Biochemist: Our target is ribonuclease P protein component 2 from Methanosarcinales: MKILPPTLREKKRYLTVEIMKDGRINRDRFLRALQDSIKDLFGDVGLSETGLRLLHFDGTRAVVRCTPKMVWAVRAGIATITQIDGVKVSVRVIGIGGTVRSVMEKYVETGSENMSLQLLK

The starting design is an antibody Fv: VH: QVQLVQSGAEVKKPGASVKVSCKASGYDTEYKNFNWVRQAPRQGLEWMGMIFLEVPYTRYAQKFKDRVTMTRDTSTSTVYMELSSLRSEDTAVYYCARPRPGSSSPSDLDYWGQGTLVTVSS VL: DIVMTQTPLSLSVTPGQPASISCRSSESRHPRRLRSYLYWYLHKPGQPPQLLIYLASKRASGVPDRFSGSGSGTDFTLKISRVEAEDVGVYYCMQGLRAPYTFGGGTKVEIK

A model of the two together, with the target as the first chain:
């Protein structure tokens, strides 16, 4: 029999990222680029400790989940991405929240204006 | 190439409900949000709302909030729009639409279904 | 809600002549961002709407180069350099900056 792991009882953090690009990128390419970036910075153990999961990707916005203590590492990984499969990109965090609904409502369905006014200051 | 195939035309009486389906086919799995847009006779295009397949998230235009329900079946890449308490003003062609791969926004309505005529008559 | 206002309401054009359609937005908070979410559609009877222009000025795949979009801030223009019979229909601008996404009232283009 198993006791619930602490991570199942812990809050998660959801980061919404904006992807500015001159070409097409797909979900799997974006996920690999982010994983590789975090691994390059913090190793395989560091990547594993983030609990990183891609929950939403529409080509312009993505929502990723991580543990609260590793938000800083995921932000660093995002900041160092400059291209994905030869496509030049600029990737930035535009919102952080405690639930999927909150981040989808605030940062995915609307333009990035709400993000820059509320979270990046 | 992505194809959006909608259910067939429907005739309804005032006060009834209608449920229109929209199924995506092809190998484009990158964008999983669908928008519903309608056009009443001799009127312009009107956005009703959107639904995402991969997350439990919907957004409705305020005008329809109390009468529209959008649902999804992720296993078949199908979305549904149900409009209740139908009125004659709801007579329209209803379209589903979605972004193309590599789109800059969920609002980039590049792929459209063929449309579903819903006629509400007494 | 962002209101999109199109002018003119209709155009009757001799084949081979140019046409120009204006779209203005009520967006006042972040008008510079609107351009990234400004679209033009052609809606022909019996067909679904067809995307012509996205990002205010970029042509969608398969759209002839006689169609061009321009504008910034809250004012946008669709131009057809030489109208052909296949261009008949109703043209709509749309904003996707903020939900609810809204269309202009449409401009009907006909051939004389």
């Amino acid at each position: 029999m198993k006791i619930l792991p602490p991570t199942l009882r812990e809050k998660k953090r959801y980061l919404t990222v904006e992807i500015m690009k001159d070409g097409r990128i797909n979900r799997d390419r974006f996920l690999r680029a982010l994983q590789d970036s975090i691994k390059d910075l913090f190793g395989d153990v560091g990547l594993s400790e983030t609990g990183l999961r891609l929950l939403h990707f529409d080509g312009t916005r993505a929502v990723v989940r991580c543990t609260p203590k590793m938000v800083w590492a995921v932000r660093a990984g995002i900041a160092t991405i400059t291209q994905i499969d030869g496509v030049k990109v600029s990737v930035r965090v535009i919102g952080i929240g405690g639930t999927v609904r909150s981040v989808m409502e605030k940062y995915v369905e609307t333009g990035s204006e709400n993000m820059s006014l509320q979270l990046l200051k | 190439q992505v194809q959006l195939v909608q259910s067939g035309a429907e005739v309804k009486k005032p006060g009834a409900s209608v449920k229109v389906s929209c199924k995506a086919s092809g190998y484009d799995t990158e964008y999983k949000n669908f928008n519903w847009v309608r056009q009443a006779p001799r009127q312009g295009l009107e956005w009703m709302g959107m639904i995402f397949l991969e997350v439990p998230y919907t957004r409705y235009a305020q005008k329809f909030k109390d009468r529209v329900t959008m649902t999804r079946d992720t296993s078949t890449s199908t979305v549904y729009m149900e409009l209740s308490s139908l009125r004659s003003e709801d007579t329209a062609v209803y379209y589903c639409a979605r972004p193309r791969p590599g789109s800059s926004s969920p609002s980039d309505l590049d792929y459209w279904g063929q449309g579903t005529l819903v006629t509400v008559s007494s | 809600d962002i209101v999109m206002t199109q002018t003119p309401l209709s155009l009757s054009v001799t084949p081979g002549q140019p046409a120009s359609i204006s779209c203005r937005s009520s967006e006042s908070r972040h008008p510079r961002r609107l351009r990234s979410y400004l679209y033009w559609y052609l809606h022909k009877p019996g067909q679904p709407p067809q995307l012509l222009i996205y990002l205010a000025s970029k042509r969608a795949s398969g759209v002839p180069d006689r169609f061009s979009g321009s504008g910034s801030g809250t004012d946008f223009t669709l131009k057809i350099s030489r109208v052909e019979a296949e261009d008949v229909g109703v043209y709509y601008c749309m904003q996707g900056l903020r939900a609810p996404y809204t269309f202009g009232g449409g401009t009907k283009v006909e051939i004389k």

How does it sit?

Structural biologist: The structures and binding outcomes here are all computed predictions, not measurements. Numbering runs sequentially along each chain. Heavy-chain CDR-H2 lays Phe52, Val55 and Tyr57 across the target's helix around Met104 and its strand at Leu55 and His56. Heavy-chain Met50, Tyr57 and Arg59 converge on target Glu109, while CDR-H3 and light-chain CDR-L1 reach the target loops holding Thr60 and Glu113, respectively.

Biochemist: What does light-chain Y37N do in CDR-L1?

Structural biologist: Predicted binding is much stronger, making this the incumbent, the design later steps build on. Tyr37 only skims the target, whereas Asn37 rests against target Gly111 and hydrogen-bonds to its backbone. The pose shifts, and the backbone of light-chain Leu97 gains a bond to target Thr110. Removing the bulky ring may let this loop settle closer.

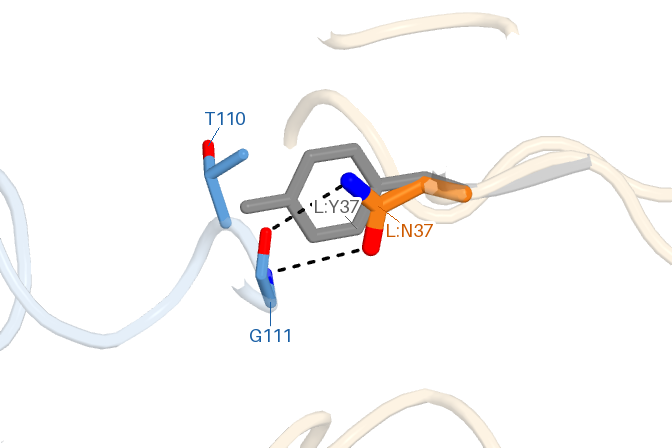
Light-chain Y37N, with the old binder overlaid on the new pose, shows the old side chain in gray, the new in orange, and target Thr110 and Gly111 in blue. The close-ups each come from a single predicted structure, whose polar contacts are dashed; some don't hold up in repeat predictions, and the text doesn't count them.

Biochemist: And heavy-chain S104R, in CDR-H3?

Structural biologist: Predicted binding is about the same, so the incumbent stays. Serine hydrogen-bonds to target Asp58 and Thr60; the longer arginine bonds instead to Ser112, Glu113 and Asn114. It looks like an even trade between target loops.

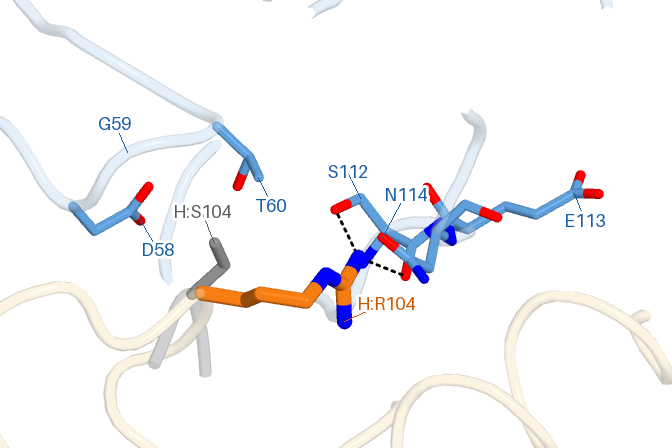
Heavy-chain S104R is shown with target Asp58 to Thr60 and Ser112 to Asn114.

Biochemist: What about heavy-chain S105H next door?

Structural biologist: It makes little difference to predicted binding and isn't kept. Histidine leans on target Gly111, which serine only grazes, but the pose shifts and light-chain Asn37 swaps its bond from target Gly111 to Thr110.

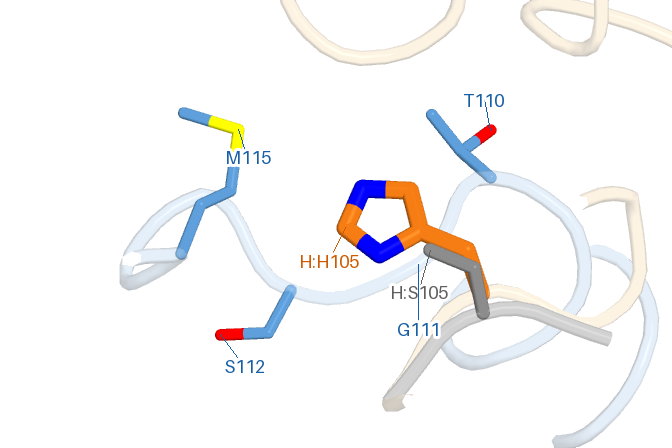
Heavy-chain S105H appears beside target Thr110, Gly111, Ser112 and Met115.

Biochemist: How does heavy-chain Y57G fare in CDR-H2?

Structural biologist: Predicted binding becomes much weaker, so tyrosine stays. It lies along target Arg101, Met104 and Glu105 and hydrogen-bonds to Glu109. The glycine variant cannot be placed reliably, plausibly because that broad cover over the helix is gone.

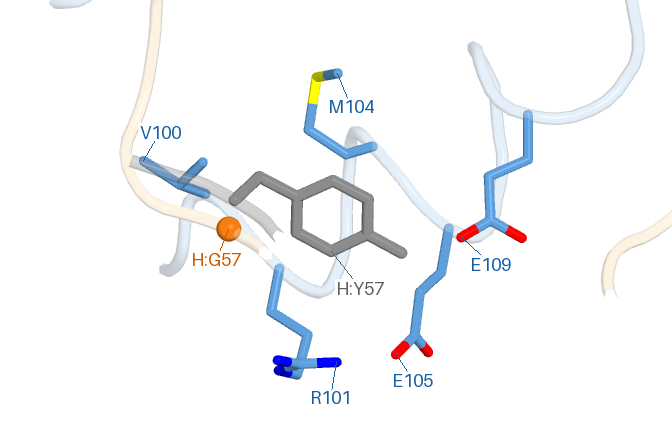
Heavy-chain Y57G is overlaid on the earlier pose, with target Arg101, Met104, Glu105 and Glu109.

Biochemist: What happens with heavy-chain E54R, a charge reversal in that loop?

Structural biologist: Predicted binding holds level, and the incumbent stands. Glutamate's salt bridge to target Arg27 disappears, and arginine hardly engages the target. Elsewhere, light-chain Arg32 gains a salt bridge to target Glu113.

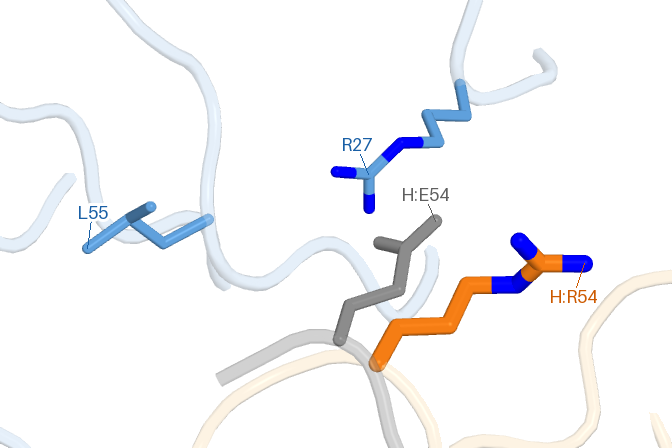
Heavy-chain E54R is drawn with target Arg27 and Leu55.

Biochemist: And light-chain N37Q, back in CDR-L1?

Structural biologist: There is no real change in predicted binding, so Asn37 remains. The longer amide still meets target Gly111 but lacks the backbone hydrogen bond. That suggests the earlier gain owes more to replacing tyrosine with something slimmer than to that particular bond.

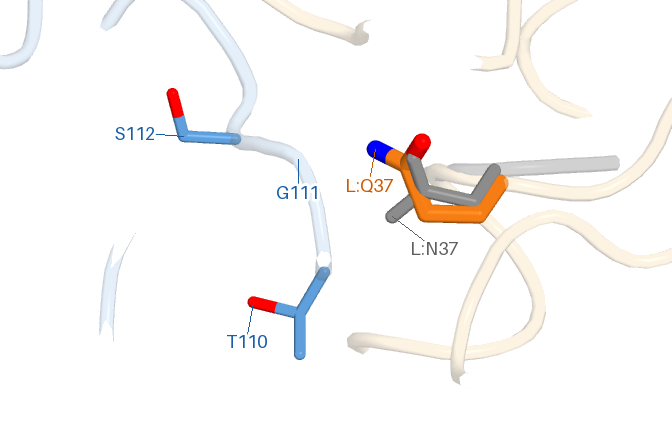
Light-chain N37Q appears with target Thr110, Gly111 and Ser112.

Biochemist: The next step is heavy-chain R59Y, in CDR-H2. What follows?

Structural biologist: Far weaker predicted binding, so arginine is retained. It forms salt bridges with target Glu105 and Glu109. Tyrosine touches target Val108 and Glu109 but offers no positive charge. The pose moves, and heavy-chain Met50 and Tyr57 also lose their hold on Glu109, so the charge pairing probably anchors this region.

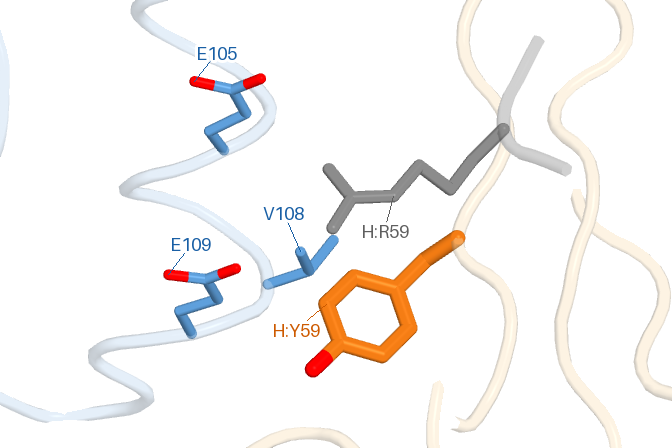
Heavy-chain R59Y is shown with target Glu105, Val108 and Glu109.

Biochemist: What does heavy-chain E54V give?

Structural biologist: Predicted binding is essentially unchanged, and Glu54 stays. Valine merely brushes target Arg27 and Leu55. Since both valine and arginine give up the salt bridge without evident cost, it appears dispensable.

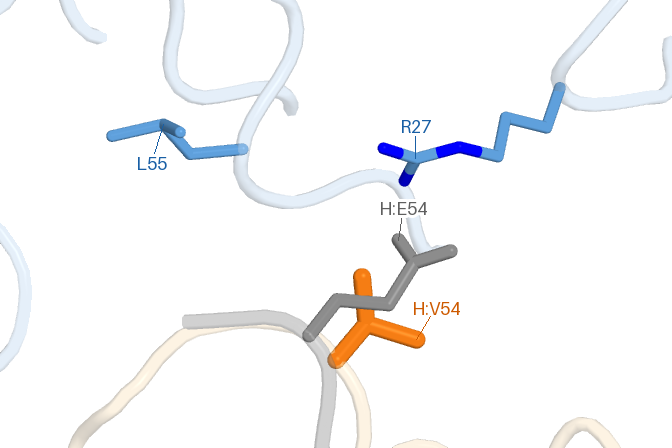
Heavy-chain E54V is drawn beside target Arg27 and Leu55.

Biochemist: How about heavy-chain S103G, in CDR-H3?

Structural biologist: It roughly matches the incumbent in predicted binding and isn't adopted. Serine and glycine both make only glancing contact near target Asp58. Although the pose shifts, this hydroxyl seems to contribute little.

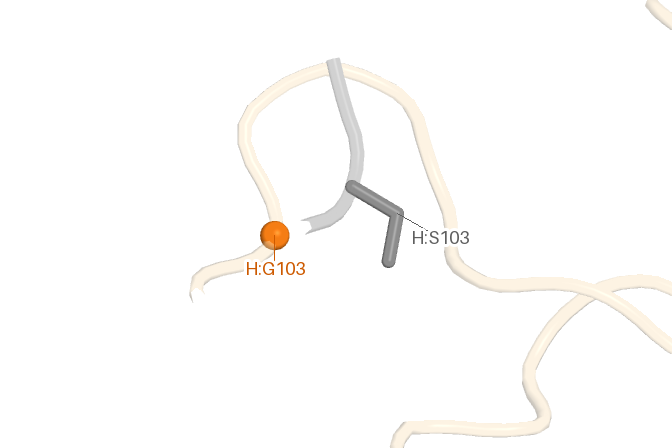
Heavy-chain S103G is shown with no target residue near enough to draw.

Biochemist: And light-chain G96H, in CDR-L3?

Structural biologist: That substitution leaves predicted binding much weaker and is dropped. Glycine lies just at the edge of target Glu109, Thr110 and Gly111. With histidine no dependable pose emerges; the ring may simply lack room.

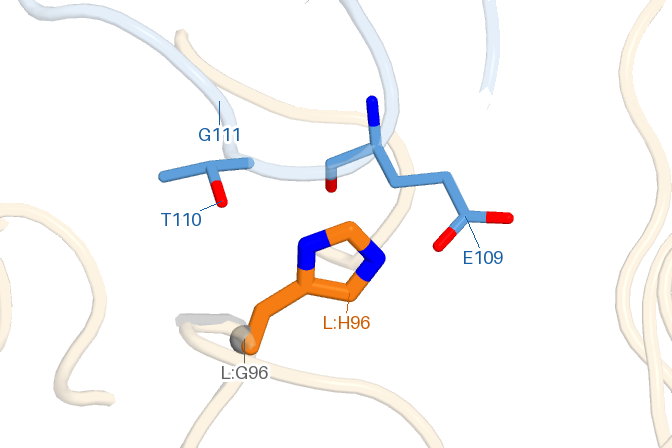
Light-chain G96H is overlaid on the earlier pose, with target Glu109, Thr110 and Gly111.

Biochemist: What comes of heavy-chain M50N, in CDR-H2?

Structural biologist: Predicted binding is far weaker, so Met50 stays. Methionine nestles against target Glu109, and the shorter, polar asparagine probably cannot supply that support. The variant's placement is too uncertain to confirm this.

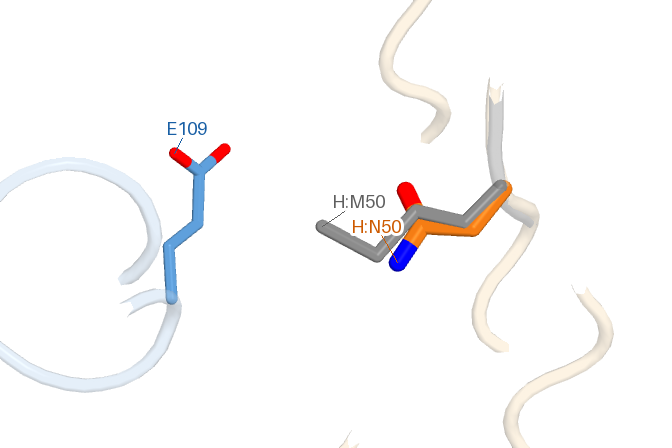
Heavy-chain M50N is overlaid on the earlier pose beside target Glu109.

Biochemist: What about light-chain A99R, in CDR-L3?

Structural biologist: Here predicted binding is weaker, and alanine is kept. It scarcely reaches target Glu109, while arginine makes a salt bridge there. However, the pose shifts, and heavy-chain Tyr57 and Arg59 lose their packing against that glutamate. The newcomer may be displacing better partners.

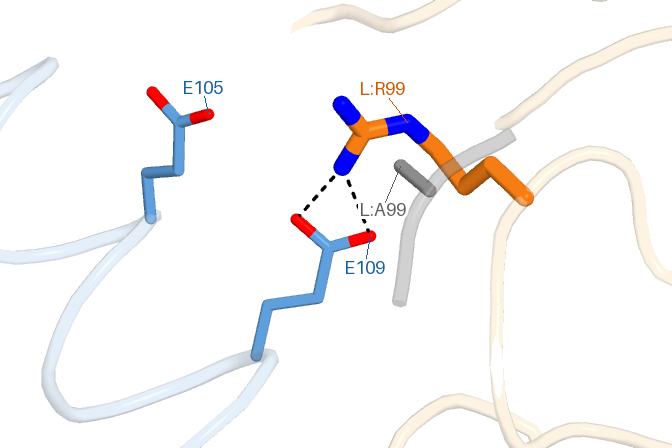
Light-chain A99R appears with target Glu105 and Glu109.

Biochemist: How does light-chain G96N compare with the incumbent?

Structural biologist: Its predicted binding is much weaker, so Gly96 remains. Glycine's light contact with target Glu109 to Gly111 again gives way to an unresolved pose. With histidine and asparagine both failing, I infer a need for glycine's small size or backbone freedom.

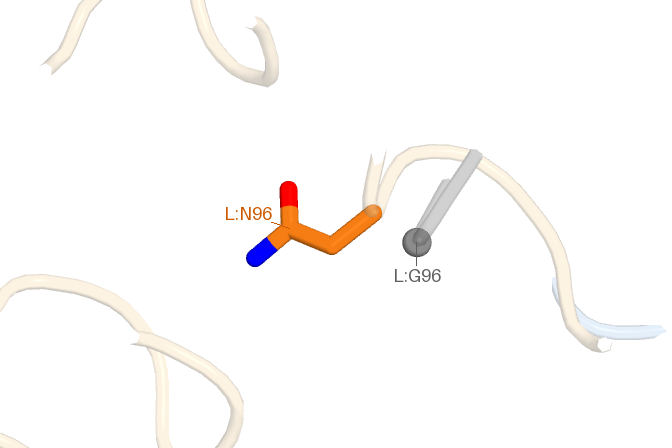
Light-chain G96N is shown with no target residue within drawing range.

Biochemist: And light-chain S36G, in CDR-L1?

Structural biologist: Predicted binding hardly moves, leaving the incumbent in place. Either residue only skims target Glu113, and the other contacts are unaffected.

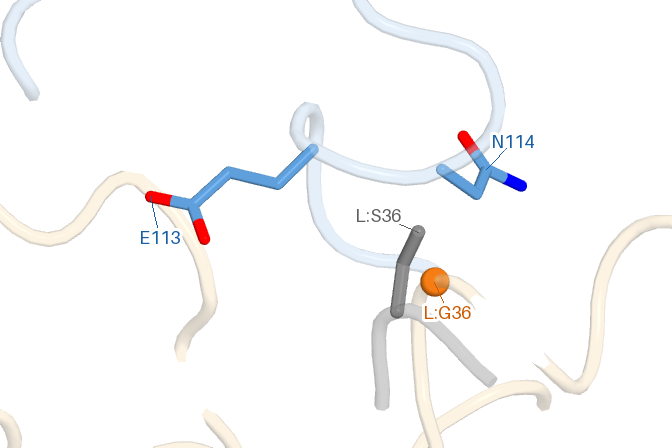
Light-chain S36G is drawn with target Glu113 and Asn114.

Biochemist: What does heavy-chain V55A do in CDR-H2?

Structural biologist: It gives stronger predicted binding and becomes the incumbent. Valine presses against target Leu55, Val100 and Met104. Alanine keeps the Met104 contact and forms a backbone-to-backbone hydrogen bond with Leu55, perhaps because a smaller side chain lets the loop approach the strand. Heavy-chain Pro56 now covers target Val100, and heavy-chain Phe52 reaches target Val108, though some contacts elsewhere lapse.

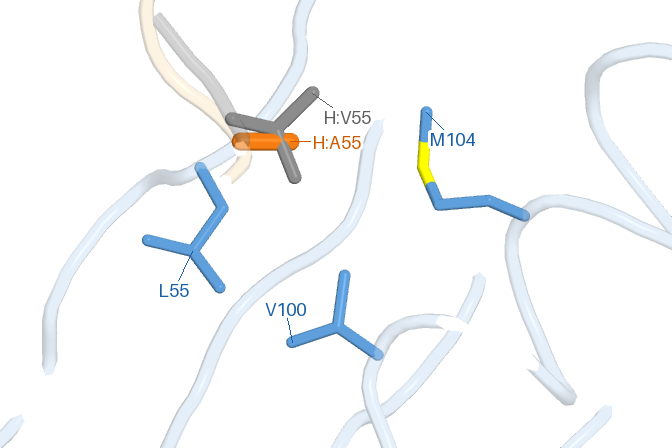
Heavy-chain V55A appears with target Leu55, Val100 and Met104.

Biochemist: And heavy-chain K32G, in CDR-H1?

Structural biologist: Predicted binding comes out stronger, so this takes over as incumbent. Lysine only grazes target Phe57 and Asp58, and glycine just brushes Phe57, so the local contacts don't explain it. In the shifted pose, heavy-chain Tyr31 meets target Phe57, heavy-chain Ser103 bonds backbone to backbone with target Asp58, and heavy-chain Pro106 meets target Val108. Glycine may free the neighbouring loops to settle.

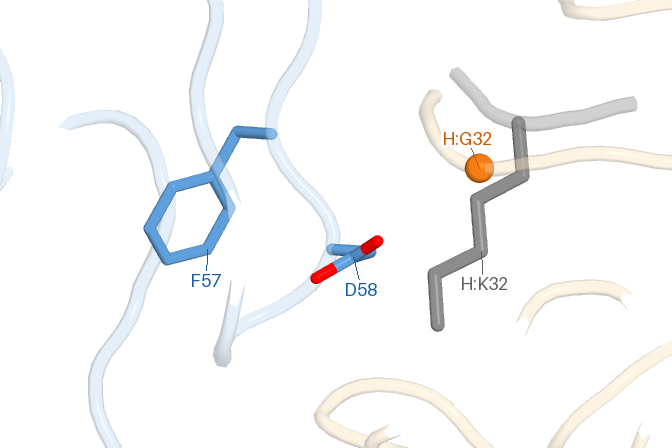
Heavy-chain K32G is shown with target Phe57 and Asp58.

Biochemist: Which design is best overall?

Structural biologist: The one combining light-chain Y37N with heavy-chain V55A and K32G, whose predicted binding is much stronger than the starting design's, with a confidently modelled interface: VH: QVQLVQSGAEVKKPGASVKVSCKASGYDTEYGNFNWVRQAPRQGLEWMGMIFLEAPYTRYAQKFKDRVTMTRDTSTSTVYMELSSLRSEDTAVYYCARPRPGSSSPSDLDYWGQGTLVTVSS VL: DIVMTQTPLSLSVTPGQPASISCRSSESRHPRRLRSNLYWYLHKPGQPPQLLIYLASKRASGVPDRFSGSGSGTDFTLKISRVEAEDVGVYYCMQGLRAPYTFGGGTKVEIK

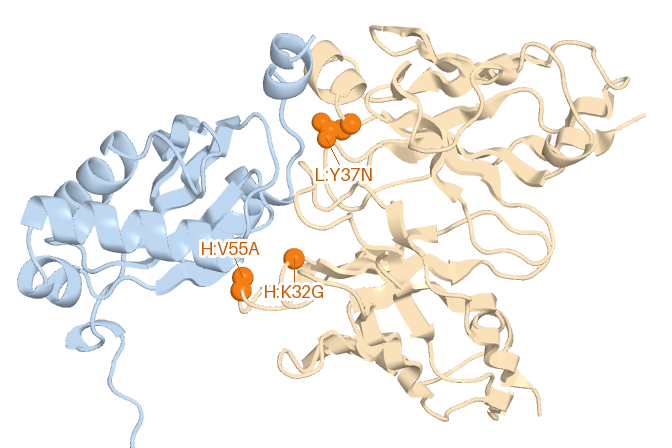
The final complex shows the target in pale blue, the binder in pale orange, and side chains changed from the start as orange spheres.

Biochemist: So what does this target want from a binder?

Structural biologist: The predictions favor a firm hold on its helix around Met104 and Glu109. On the heavy chain, that means a hydrogen-bonding aromatic at Tyr57, a positive charge at Arg59 and a long nonpolar side chain at Met50. They also favor small residues at heavy-chain 32 and 55, glycine at light-chain 96, and an amide over tyrosine at light-chain 37. These apparently allow a close approach, with backbone hydrogen bonds to target Leu55, Asp58 and Gly111.

Heavy-chain 54 and 103 to 105, and light-chain 36, tolerate the substitutions tried, without gain. The predictions argue against stripping target Glu109 of its partners, adding another arginine at light-chain 99, or building bulk at light-chain 96.